# Supplementary Note: VH and VL mutations at the interface with a DUF3081 domain-containing protein

Target, DUF3081 domain-containing protein: MKNEIDQRLVLDAYEKIHRHGEAKQGRHELDGIQAYTDHDGYTVFLEGHNVKMTLEFHNKYRLDYDSEREFDTFIRKLKQISKDYETPGLERK

Starting Fv, VH and VL, each numbered sequentially along its own chain: VH: EVQLEESGPELVRPGTSVKISCKASGYTSTYYFMGWVKQRPGHGFEWIGDIYPRVQLKTNNEKFRGKAILTADTSSSTAYMQLSSLTSEDSAVYFCARSDLDLSFIQYWGQGTSVTVSS VL: DIVLTQAAFSNPVTLGASASISCRSSKSLDDEDQTMNFYWYLQKPGQSPQLLIYQVSNRYSGAPDRFSGSGSGTDFTLRISRVEAEDVGVYYCAQDYEGPYTFGGGTKLEIK

Co-folded model of the target and the binder:
């Protein structure tokens, strides 16, 4: 399971949710995933589908979830967001 | 190849602040972490923190929280570190340290900026 | 914090001989699901550090092939098979297994 989650996917999804998502109370939400940080960007949170992902340093993360089905749904959604939304500056290539 | 050029040496008084810069040149992308490392004789290297400039996402060593403030400007490929409330323990050489996203740790180092806090 | 321990000095070596530099971590750096999180840097006198070995055993671009890294768990080794005068400097291990990222205290390579 952890080999499906790398730093590039997490940061890419975070960036896309931040750029394309709706801003609500210090969080951005896109396609059912909320993205936010602590007050100075020390910790990144991605949350949705009853899963909370915490990235405390850019190469270490922790997942809180109840079932493998919820985990699989969450990862699939991150991959979908990464695929479906354009990265600024790369769209014509 | 990426080259990192830091701002020049600083001689400062206790209780003041200093801001040092690190400019990247050569082949560069915007998918990188820019960090800072402190080196003092007898104390080795201490990682201070880094920033992901695309979204200004910061990670700090808790030891330096409040001491060091990291910022970055992707359009100029320049990162900054401000050190506040300077004491003699802040006297050190400060390296900017760049990591490609793929490797996730330091690949390129600046030439170092000497900060001397006179008592 | 993870502490990386190195001896301050290597055993002195003659030019052309082999040297080994050890680094011990206070915590296992093995990661079941992720990339190995251990690195070697060289700081030559008056210079900035340079990356030699990443992810335990991979030579970084420009590192001579006489440098090799090995290890797992808590014990890691850098080997230099034909020590040259240009190898003089301080060798640091580093980890990014967990934050805060830390460096060993450095091992100075001494040539007889």
């Amino acid at each position: 399971m952890k080999n499906e989650i790398d730093q590039r996917l997490v940061l890419d999804a975070y960036e896309k949710i931040h750029r394309h998502g709706e801003a609500k109370q210090g969080r951005h939400e896109l396609d059912g995933i909320q993205a936010y940080t602590d007050h100075d960007g020390y910790t990144v949170f991605l949350e949705g589908h009853n899963v909370k992902m915490t990235l405390e340093f850019h190469n270490k993360y922790r997942l809180d979830y109840d079932s493998e089905r919820e985990f699989d749904t969450f990862i699939r959604k991150l991959k979908q967001i990464s695929k479906d939304y354009e990265t600024p500056g790369l769209e014509r290539k | 190849e990426v080259q990192l050029e830091e701002s020049g040496p600083e001689l400062v008084r206790p209780g003041t602040s200093v801001k040092i810069s690190c400019k990247a040149s050569g082949y560069t992308s915007t998918y990188y972490f820019m960090g800072w490392v402190k080196q003092r004789p007898g104390h080795g290297f201490e990682w201070i923190g880094d920033i992901y400039p695309r979204v200004q996402l910061k990670t700090n060593n808790e030891k330096f929280r409040g001491k060091a403030i990291l910022t970055a400007d992707t359009s100029s490929s320049t990162a900054y570190m401000q050190l506040s409330s300077l004491t003699s323990e802040d006297s050190a050489v400060y390296f900017c340290a760049r990591s490609d996203l793929d490797l996730s740790f330091i690949q390129y180092w600046g030439q170092g900026t000497s900060v001397t806090v006179s008592s | 914090d993870i502490v990386l321990t190195q001896a301050a000095f290597s055993n002195p070596v003659t030019l052309g001989a082999s040297a080994s530099i050890s680094c011990r971590s206070s915590k296992s750096l093995d990661d079941e699901d992720q990339t190995m999180n251990f690195y070697w840097y060289l700081q030559k006198p008056g210079q900035s550090p340079q990356l030699l070995i990443y992810q335990v055993s991979n030579r970084y671009s420009g590192a001579p092939d006489r440098f090799s890294g090995s290890g797992s768990g808590t014990d890691f080794t850098l080997r230099i098979s034909r020590v040259e005068a240009e190898d003089v400097g301080v060798y640091y291990c580093a980890q990014d297994y967990e934050g805060p990222y830390t460096f060993g205290g450095g091992t100075k390579l001494e040539i007889k």

The structures and binding effects described here were all computed; none was measured.

## CDR-H3 and CDR-L3

The first mutant carried L101F in VH CDR-H3 and D96Y in VL CDR-L3. Predicted affinity fell relative to the starting design, which therefore remained the current lead. In that design, VH Leu101 lay against target Gln7 and Arg8, while VL Asp96 contacted target Asn59 and hydrogen-bonded to it through both backbone and side chain. Neither new aromatic residue could be placed reliably, so their contacts are unknown. Both were larger than the residues they replaced, and the added bulk may have been hard to accommodate, but the pair cannot be separated.

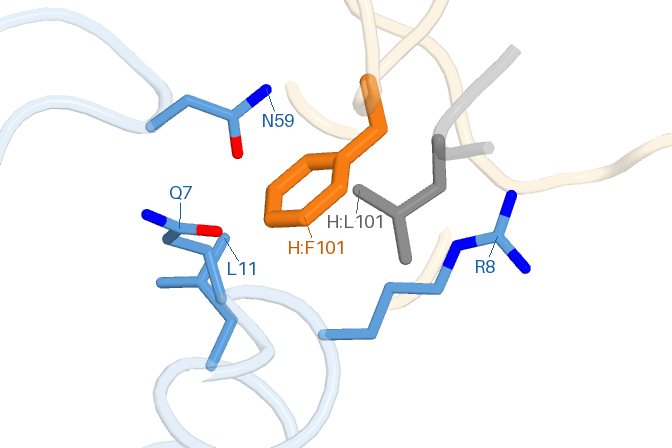
VH L101F, with target residues Gln7, Arg8, Leu11 and Asn59 in blue, the old side chain in gray and the new one in orange. Only one of the repeated predictions is pictured each time, with dashes for its possible hydrogen bonds; a bond that most other predictions lack is treated as absent in the text.

The next mutant had a single mutation, Y101F, in VL CDR-L3. It was predicted to strengthen binding and became the current lead. Tyr101 had packed against target Phe57 and His58 and hydrogen-bonded to His58 and Asn59. Phe101 kept the packing and gave up the hydrogen bonds, the only difference between the two side chains being the hydroxyl group. A plausible reading is that burying this polar group had cost more than its hydrogen bonds returned. Elsewhere, VH Lys58 gained a contact with target Tyr42.

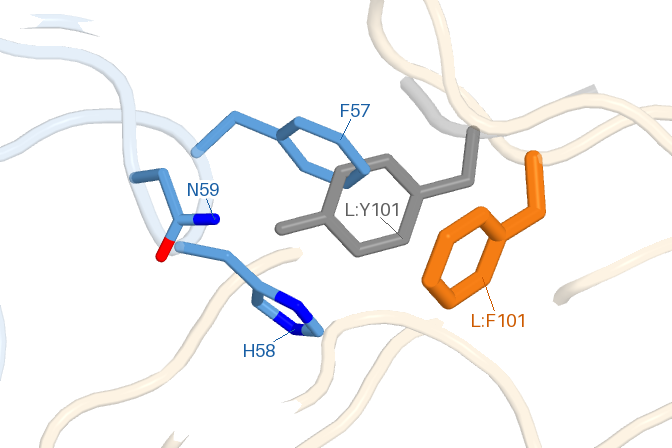
VL Y101F beside target residues Phe57, His58 and Asn59.

## CDR-H2 Arg54 with CDR-H3

R54L in VH CDR-H2 was then combined with L101F in VH CDR-H3. Computed binding went down, and the current lead was retained. Its Arg54 formed a salt bridge with target Glu15, and its side chain also hydrogen-bonded to Thr87 and to the backbone of Pro88, despite lying near the like-charged Arg19. Leu101 touched Gln7, Arg8 and Leu11. The model gave no dependable position for either replacement. Leucine cannot form a salt bridge or a side-chain hydrogen bond, which probably contributed, although L101F was present too.

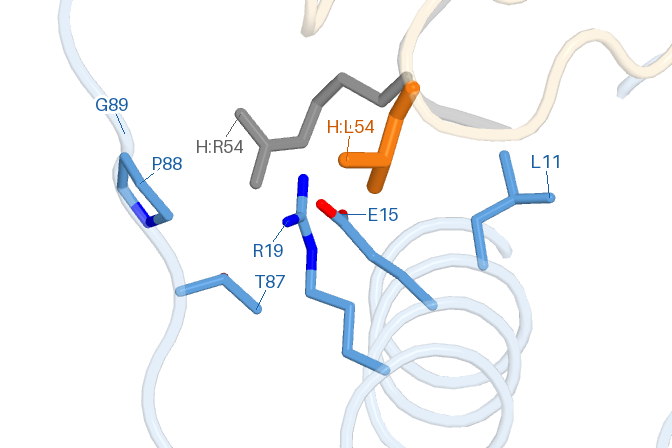
VH R54L, laid onto the earlier design's pose, near target residues Leu11, Glu15, Arg19, Thr87, Pro88 and Gly89.

## CDR-L1 and the edge of CDR-H3

E32S in VL CDR-L1 was tested alone. Predicted affinity was essentially unchanged, and the mutation was not carried forward. Neither Glu32 nor Ser32 made a lasting contact with the target, which fits the flat result: exchanging a charged side chain for a small polar one had little to act on here.

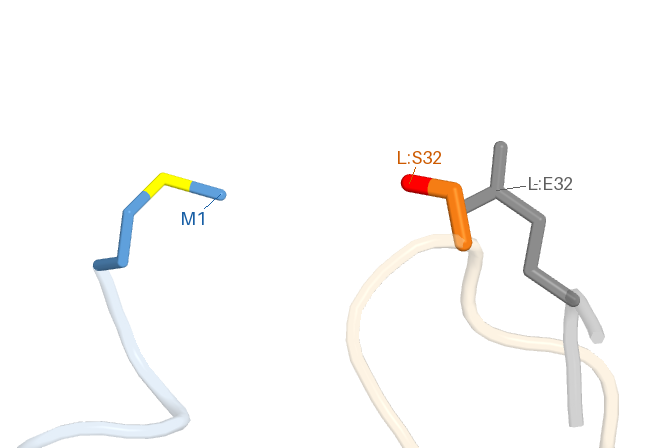
VL E32S, with target Met1 drawn nearby.

Another mutant joined S29H, Y52I and D102Y in VH with E32Y in VL. It was expected to hurt binding, so the current lead stood. Residues 29 and 32 had no steady target contact before or after, and Ile52 still touched target Leu11, as Tyr52 had. At position 102, an aspartate close to the like-charged target Asp6 gave way to a tyrosine resting against Arg8. That local change looks favorable, yet the whole pose shifted. Tyr31 gained Leu11 and Leu57 gained Tyr14, while Phe33 lost Gln7, Val55 lost Tyr14 and Leu101 lost Arg8. The contacts do not show which mutation was responsible.

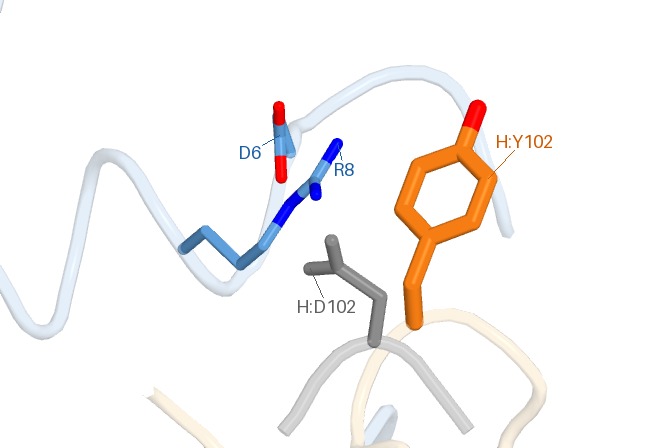
VH D102Y, with target residues Asp6 and Arg8.

## CDR-H2 across Glu15, Tyr42 and Val44

Three CDR-H2 mutations, R54S, L57V and K58M, were made together with D31I in VL CDR-L1. The combination was predicted to weaken binding, leaving the current lead in place. Ser54 kept only faint contact with target Glu15 and Arg19, without the salt bridge or hydrogen bonds of Arg54. Val57 touched Tyr14 instead of Val44, Met58 touched Gly41 instead of Tyr42, and Ile31 grazed Asn3. As the pose moved, Phe64 gained a backbone hydrogen bond to Tyr42 and Arg65 a salt bridge with Asp38, but Phe33 lost Gln7 and Val55 lost Tyr14. The short, uncharged serine is a likely contributor, not an isolated cause.

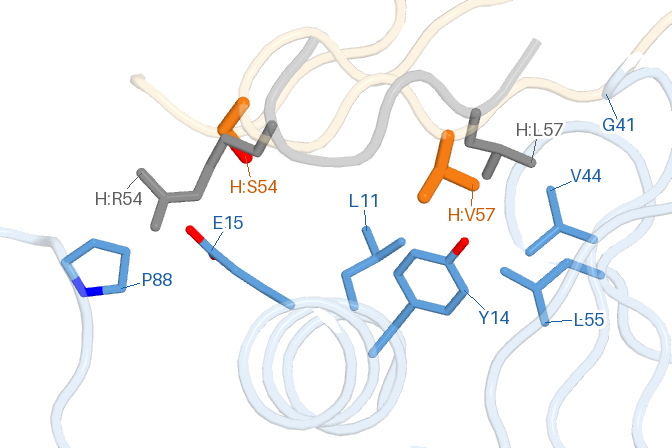
VH R54S and L57V among target residues Leu11, Tyr14, Glu15, Gly41, Val44, Leu55 and Pro88.

## CDR-H1

Y27G and F33G both fell in VH CDR-H1. Predicted affinity was far lower, and neither mutation was kept. In the current lead, Tyr27 only brushed target Leu90, whereas Phe33 packed against Gln7 and His58. The model could not settle on positions for the glycines. Glycine has no side chain with which to replace an aromatic ring, so the loss of Phe33 may have mattered more, though the two were never separated.

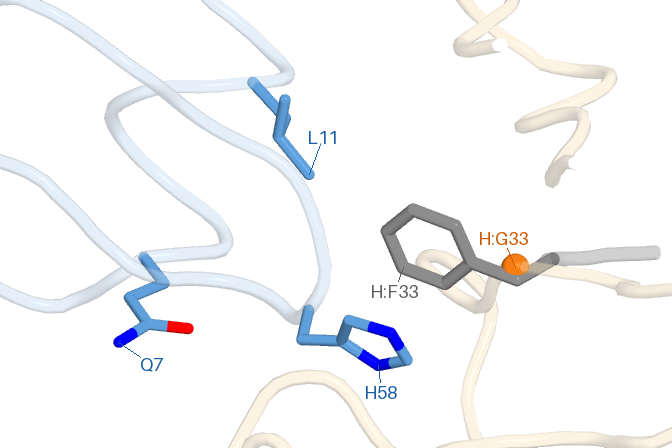
VH F33G, with target residues Gln7, Leu11 and His58.

## CDR-H2 beside Glu15 and Val44

R54N was next examined on its own in VH CDR-H2. Computed binding was lower, and Arg54 stayed in the current lead. Asn54 still touched target Glu15 and hydrogen-bonded to it, but the salt bridge and the hydrogen bonds to Thr87 and the Pro88 backbone were gone. Phe33 and Leu101 also lost contact with Gln7, and Lys58 with Tyr42. Asparagine is shorter than arginine and uncharged, so it probably could not make up for those interactions.

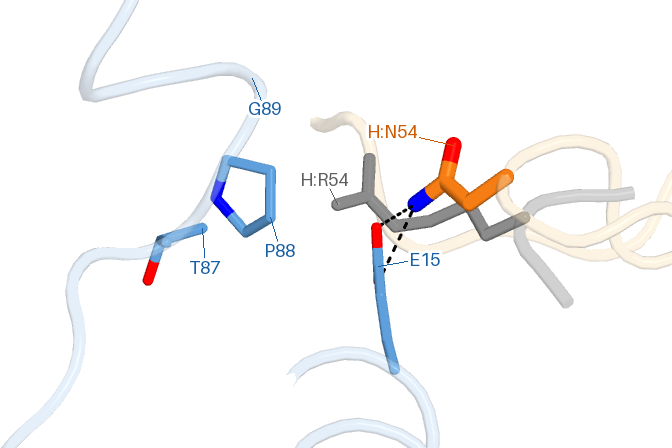
VH R54N near target residues Glu15, Thr87, Pro88 and Gly89.

The following mutant brought together F33M, D50E and L57W in VH and D31P in VL. It was expected to hurt binding badly, and the current lead was unchanged. There, Phe33 packed against target Gln7 and His58, Asp50 contacted and hydrogen-bonded to His58, and Leu57 touched Val44; VL Asp31 had no steady contact. None of the four replacements had a trustworthy modelled position. Tryptophan is much larger than leucine and may have crowded the site, but no single mutation can be blamed.

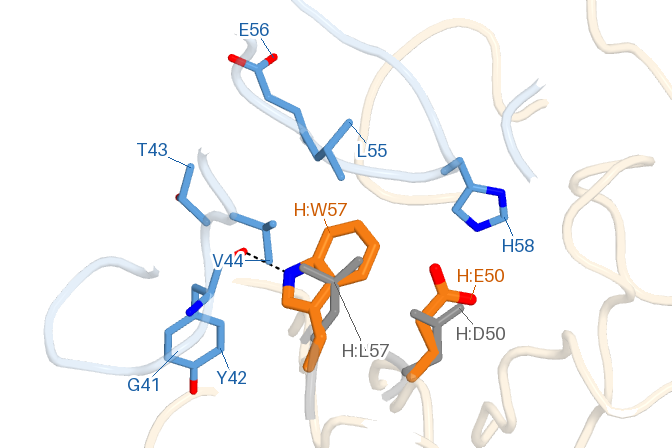
VH L57W and D50E, with target residues Gly41, Tyr42, Thr43, Val44, Leu55, Glu56 and His58.

L57V in VH CDR-H2 was paired with E32K in VL CDR-L1. Predicted affinity rose, and both mutations entered the current lead. Val57 kept the contact with target Val44 and added one with Tyr14, while Leu101 gained a backbone hydrogen bond to Gln7. Lys32, like Glu32, had no steady target contact. The smaller nonpolar side chain may have settled better between its neighbors, but a contribution from E32K cannot be excluded.

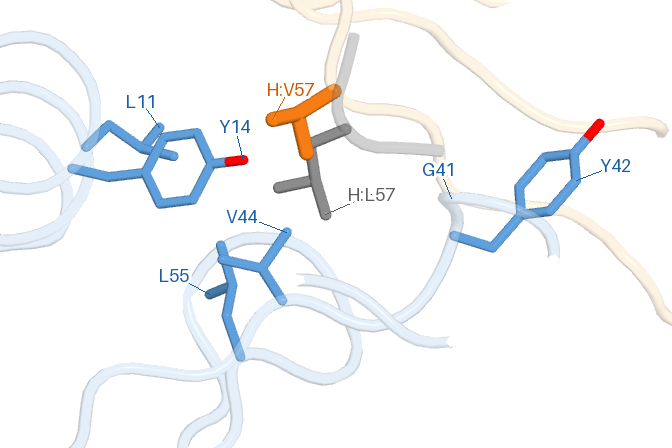
VH L57V among target residues Leu11, Tyr14, Gly41, Tyr42, Val44 and Leu55.

## CDR-H3 Leu101 and its surroundings

S29N, R54V and L101H in VH were combined with D96N in VL. Binding was predicted to weaken severely, so all four were dropped. The current lead had Arg54 bound to target Glu15, Thr87 and Pro88, Leu101 against Gln7, Arg8 and Leu11, and VL Asp96 against Phe57; Ser29 made only slight contact with Leu90 and Glu91. No replacement had a reliable position. Valine cannot supply the charge or side-chain hydrogen bonds of Arg54, a probable part of the loss.

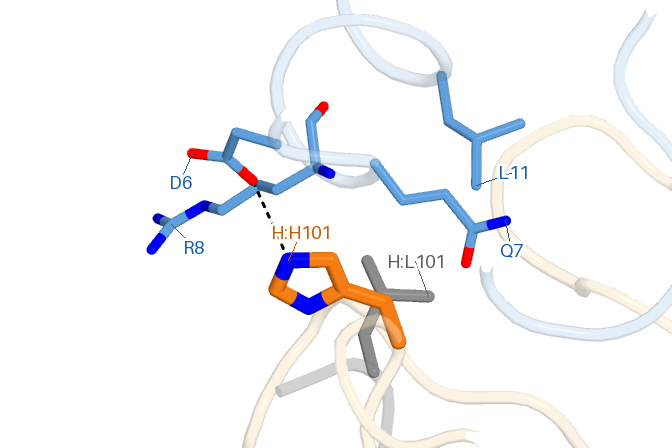
VH L101H, with target residues Asp6, Gln7, Arg8 and Leu11.

R54N was then paired with L101V, both in VH. Predicted affinity dropped steeply, and the current lead persisted. Neither new side chain was confidently placed. R54N alone had already been unfavorable, if less severely, in an earlier lead. Valine is smaller than leucine and may have filled the space beside Gln7, Arg8 and Leu11 less well, but the different background leaves this uncertain.

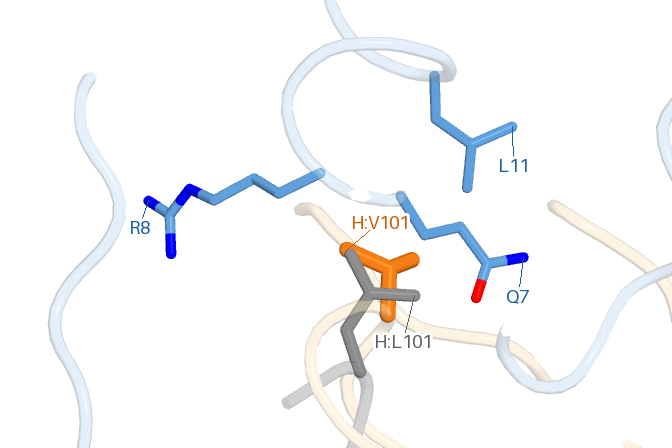
VH L101V beside target residues Gln7, Arg8 and Leu11.

Y27V, Y31H and L101I in VH were introduced with D33N in VL. The set was predicted to weaken binding, and the current lead was kept. Ile101 preserved every listed contact of Leu101, including the backbone hydrogen bond to target Gln7. Val27, however, lost Arg92, His31 kept Arg8 but lost Leu90, and Asn33 lost faint contacts with Met1 and Asn3. Phe33 also came away from Leu11, and Arg54 lost its packing on Glu15 and its hydrogen bond to Thr87. Reduced aromatic contact in CDR-H1 may have contributed.

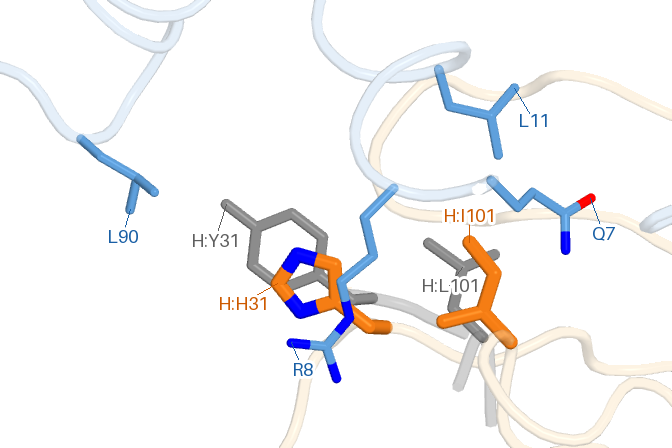
VH L101I and Y31H, with target residues Gln7, Arg8, Leu11 and Leu90.

## CDR-H1, CDR-H2 and the light-chain loops

F33Y, R54N and S104N in VH were joined by D33S in VL. Computed binding went down, and the current lead remained. Several polar contacts did appear: Tyr33 hydrogen-bonded to target Gln7, Asn104 to Gln7 and His58, Tyr31 to Asp12, and Asn54 to Glu15 and, through its backbone, to Arg19. Against these, the Arg54 salt bridge, the Leu101 backbone hydrogen bond to Gln7 and the contact between VL Asp96 and Phe57 were lost, and Ser33 touched nothing steadily. The missing charge at position 54 is again a likely factor, as it was when R54N was tested alone.

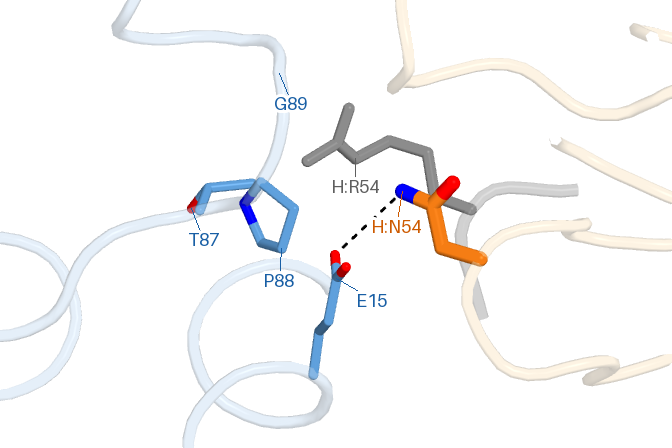
VH R54N in this combination, near target residues Glu15, Thr87, Pro88 and Gly89.

F33L and V55I in VH were made with D33S and D96V in VL. Predicted affinity was higher, and all four mutations were carried into the lead. Leu33 left target Gln7 and Leu11 but kept His58 and reached Phe57. Ile55 retained Tyr14 and Glu15, VL Ser33 hydrogen-bonded to the Lys2 backbone and touched Asn3, and VL Val96 formed a backbone hydrogen bond to Lys60. The pose shifted: Asp50 and Val57 gained Phe57 and Thr59 gained Glu56, while Tyr31 lost Arg8, Trp47 lost Phe57 and Arg65 lost Tyr42. The added nonpolar contact around Phe57 may have outweighed these losses, but no mutation was isolated.

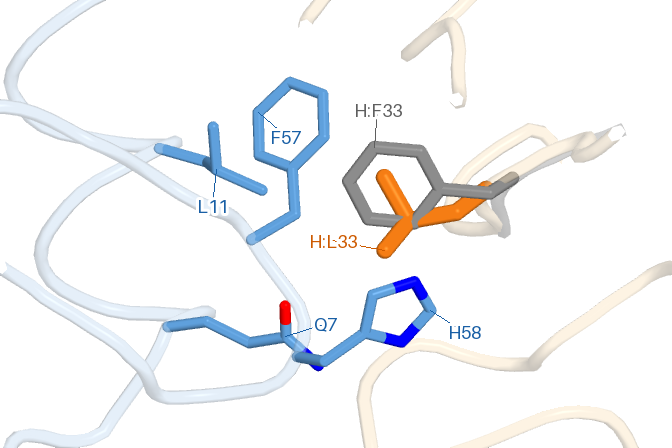
VH F33L, with target residues Gln7, Leu11, Phe57 and His58.

## The final interface

This last mutant was the best design overall, with predicted affinity far higher than that of the starting design; its modelled interface was held with moderate confidence.

Final Fv, VH and VL: VH: EVQLEESGPELVRPGTSVKISCKASGYTSTYYLMGWVKQRPGHGFEWIGDIYPRIQVKTNNEKFRGKAILTADTSSSTAYMQLSSLTSEDSAVYFCARSDLDLSFIQYWGQGTSVTVSS VL: DIVLTQAAFSNPVTLGASASISCRSSKSLDDKSQTMNFYWYLQKPGQSPQLLIYQVSNRYSGAPDRFSGSGSGTDFTLRISRVEAEDVGVYYCAQVYEGPFTFGGGTKLEIK

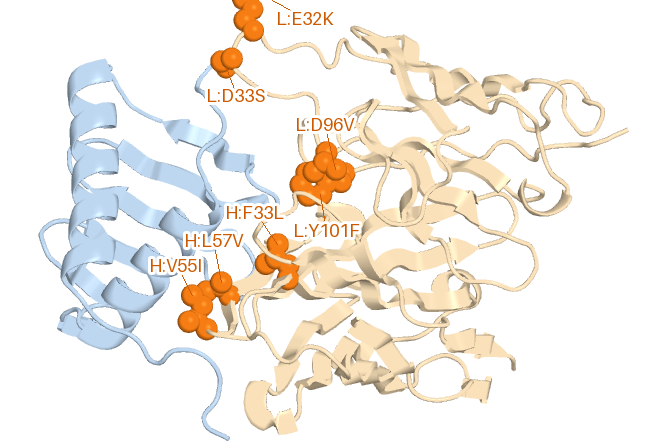
The whole final complex, with the target in pale blue, the binder in pale orange and the side chains that differ from the start as orange spheres.

## What this target wants from a binder

The predictions favored keeping arginine at VH position 54, where it met target Glu15, Thr87 and Pro88. Every replacement tried was unfavorable, and R54N was so even alone. At VL position 101, phenylalanine was preferred to tyrosine in a direct comparison: an aromatic ring without a hydroxyl suited the surface around His58.

Other lessons are less certain because mutations came together. VH position 101 favored leucine beside Gln7, Arg8 and Leu11; phenylalanine, histidine, valine and isoleucine appeared only in weaker combinations. VH position 33 seemed to need a nonpolar side chain of some size. Leucine was in the best design, while glycine, methionine and tyrosine were in unfavorable sets. At VH position 57, a compact nonpolar residue near Tyr14 and Val44 looked suitable, though valine occurred in both better and worse mutants; tryptophan appeared only in a much worse one.

In the final model, VH Asp50 hydrogen-bonded to His58, and VH Arg65 paired with Asp38 and Asp40, which argues for keeping both. VL position 96 accepted valine in the best combination, whereas VL position 32 lay outside the steady contacts and offered little to gain from serine. The main things to avoid were losing the charge at VH position 54, emptying the CDR-H1 contact at position 33, and judging a mutation by its new hydrogen bonds alone.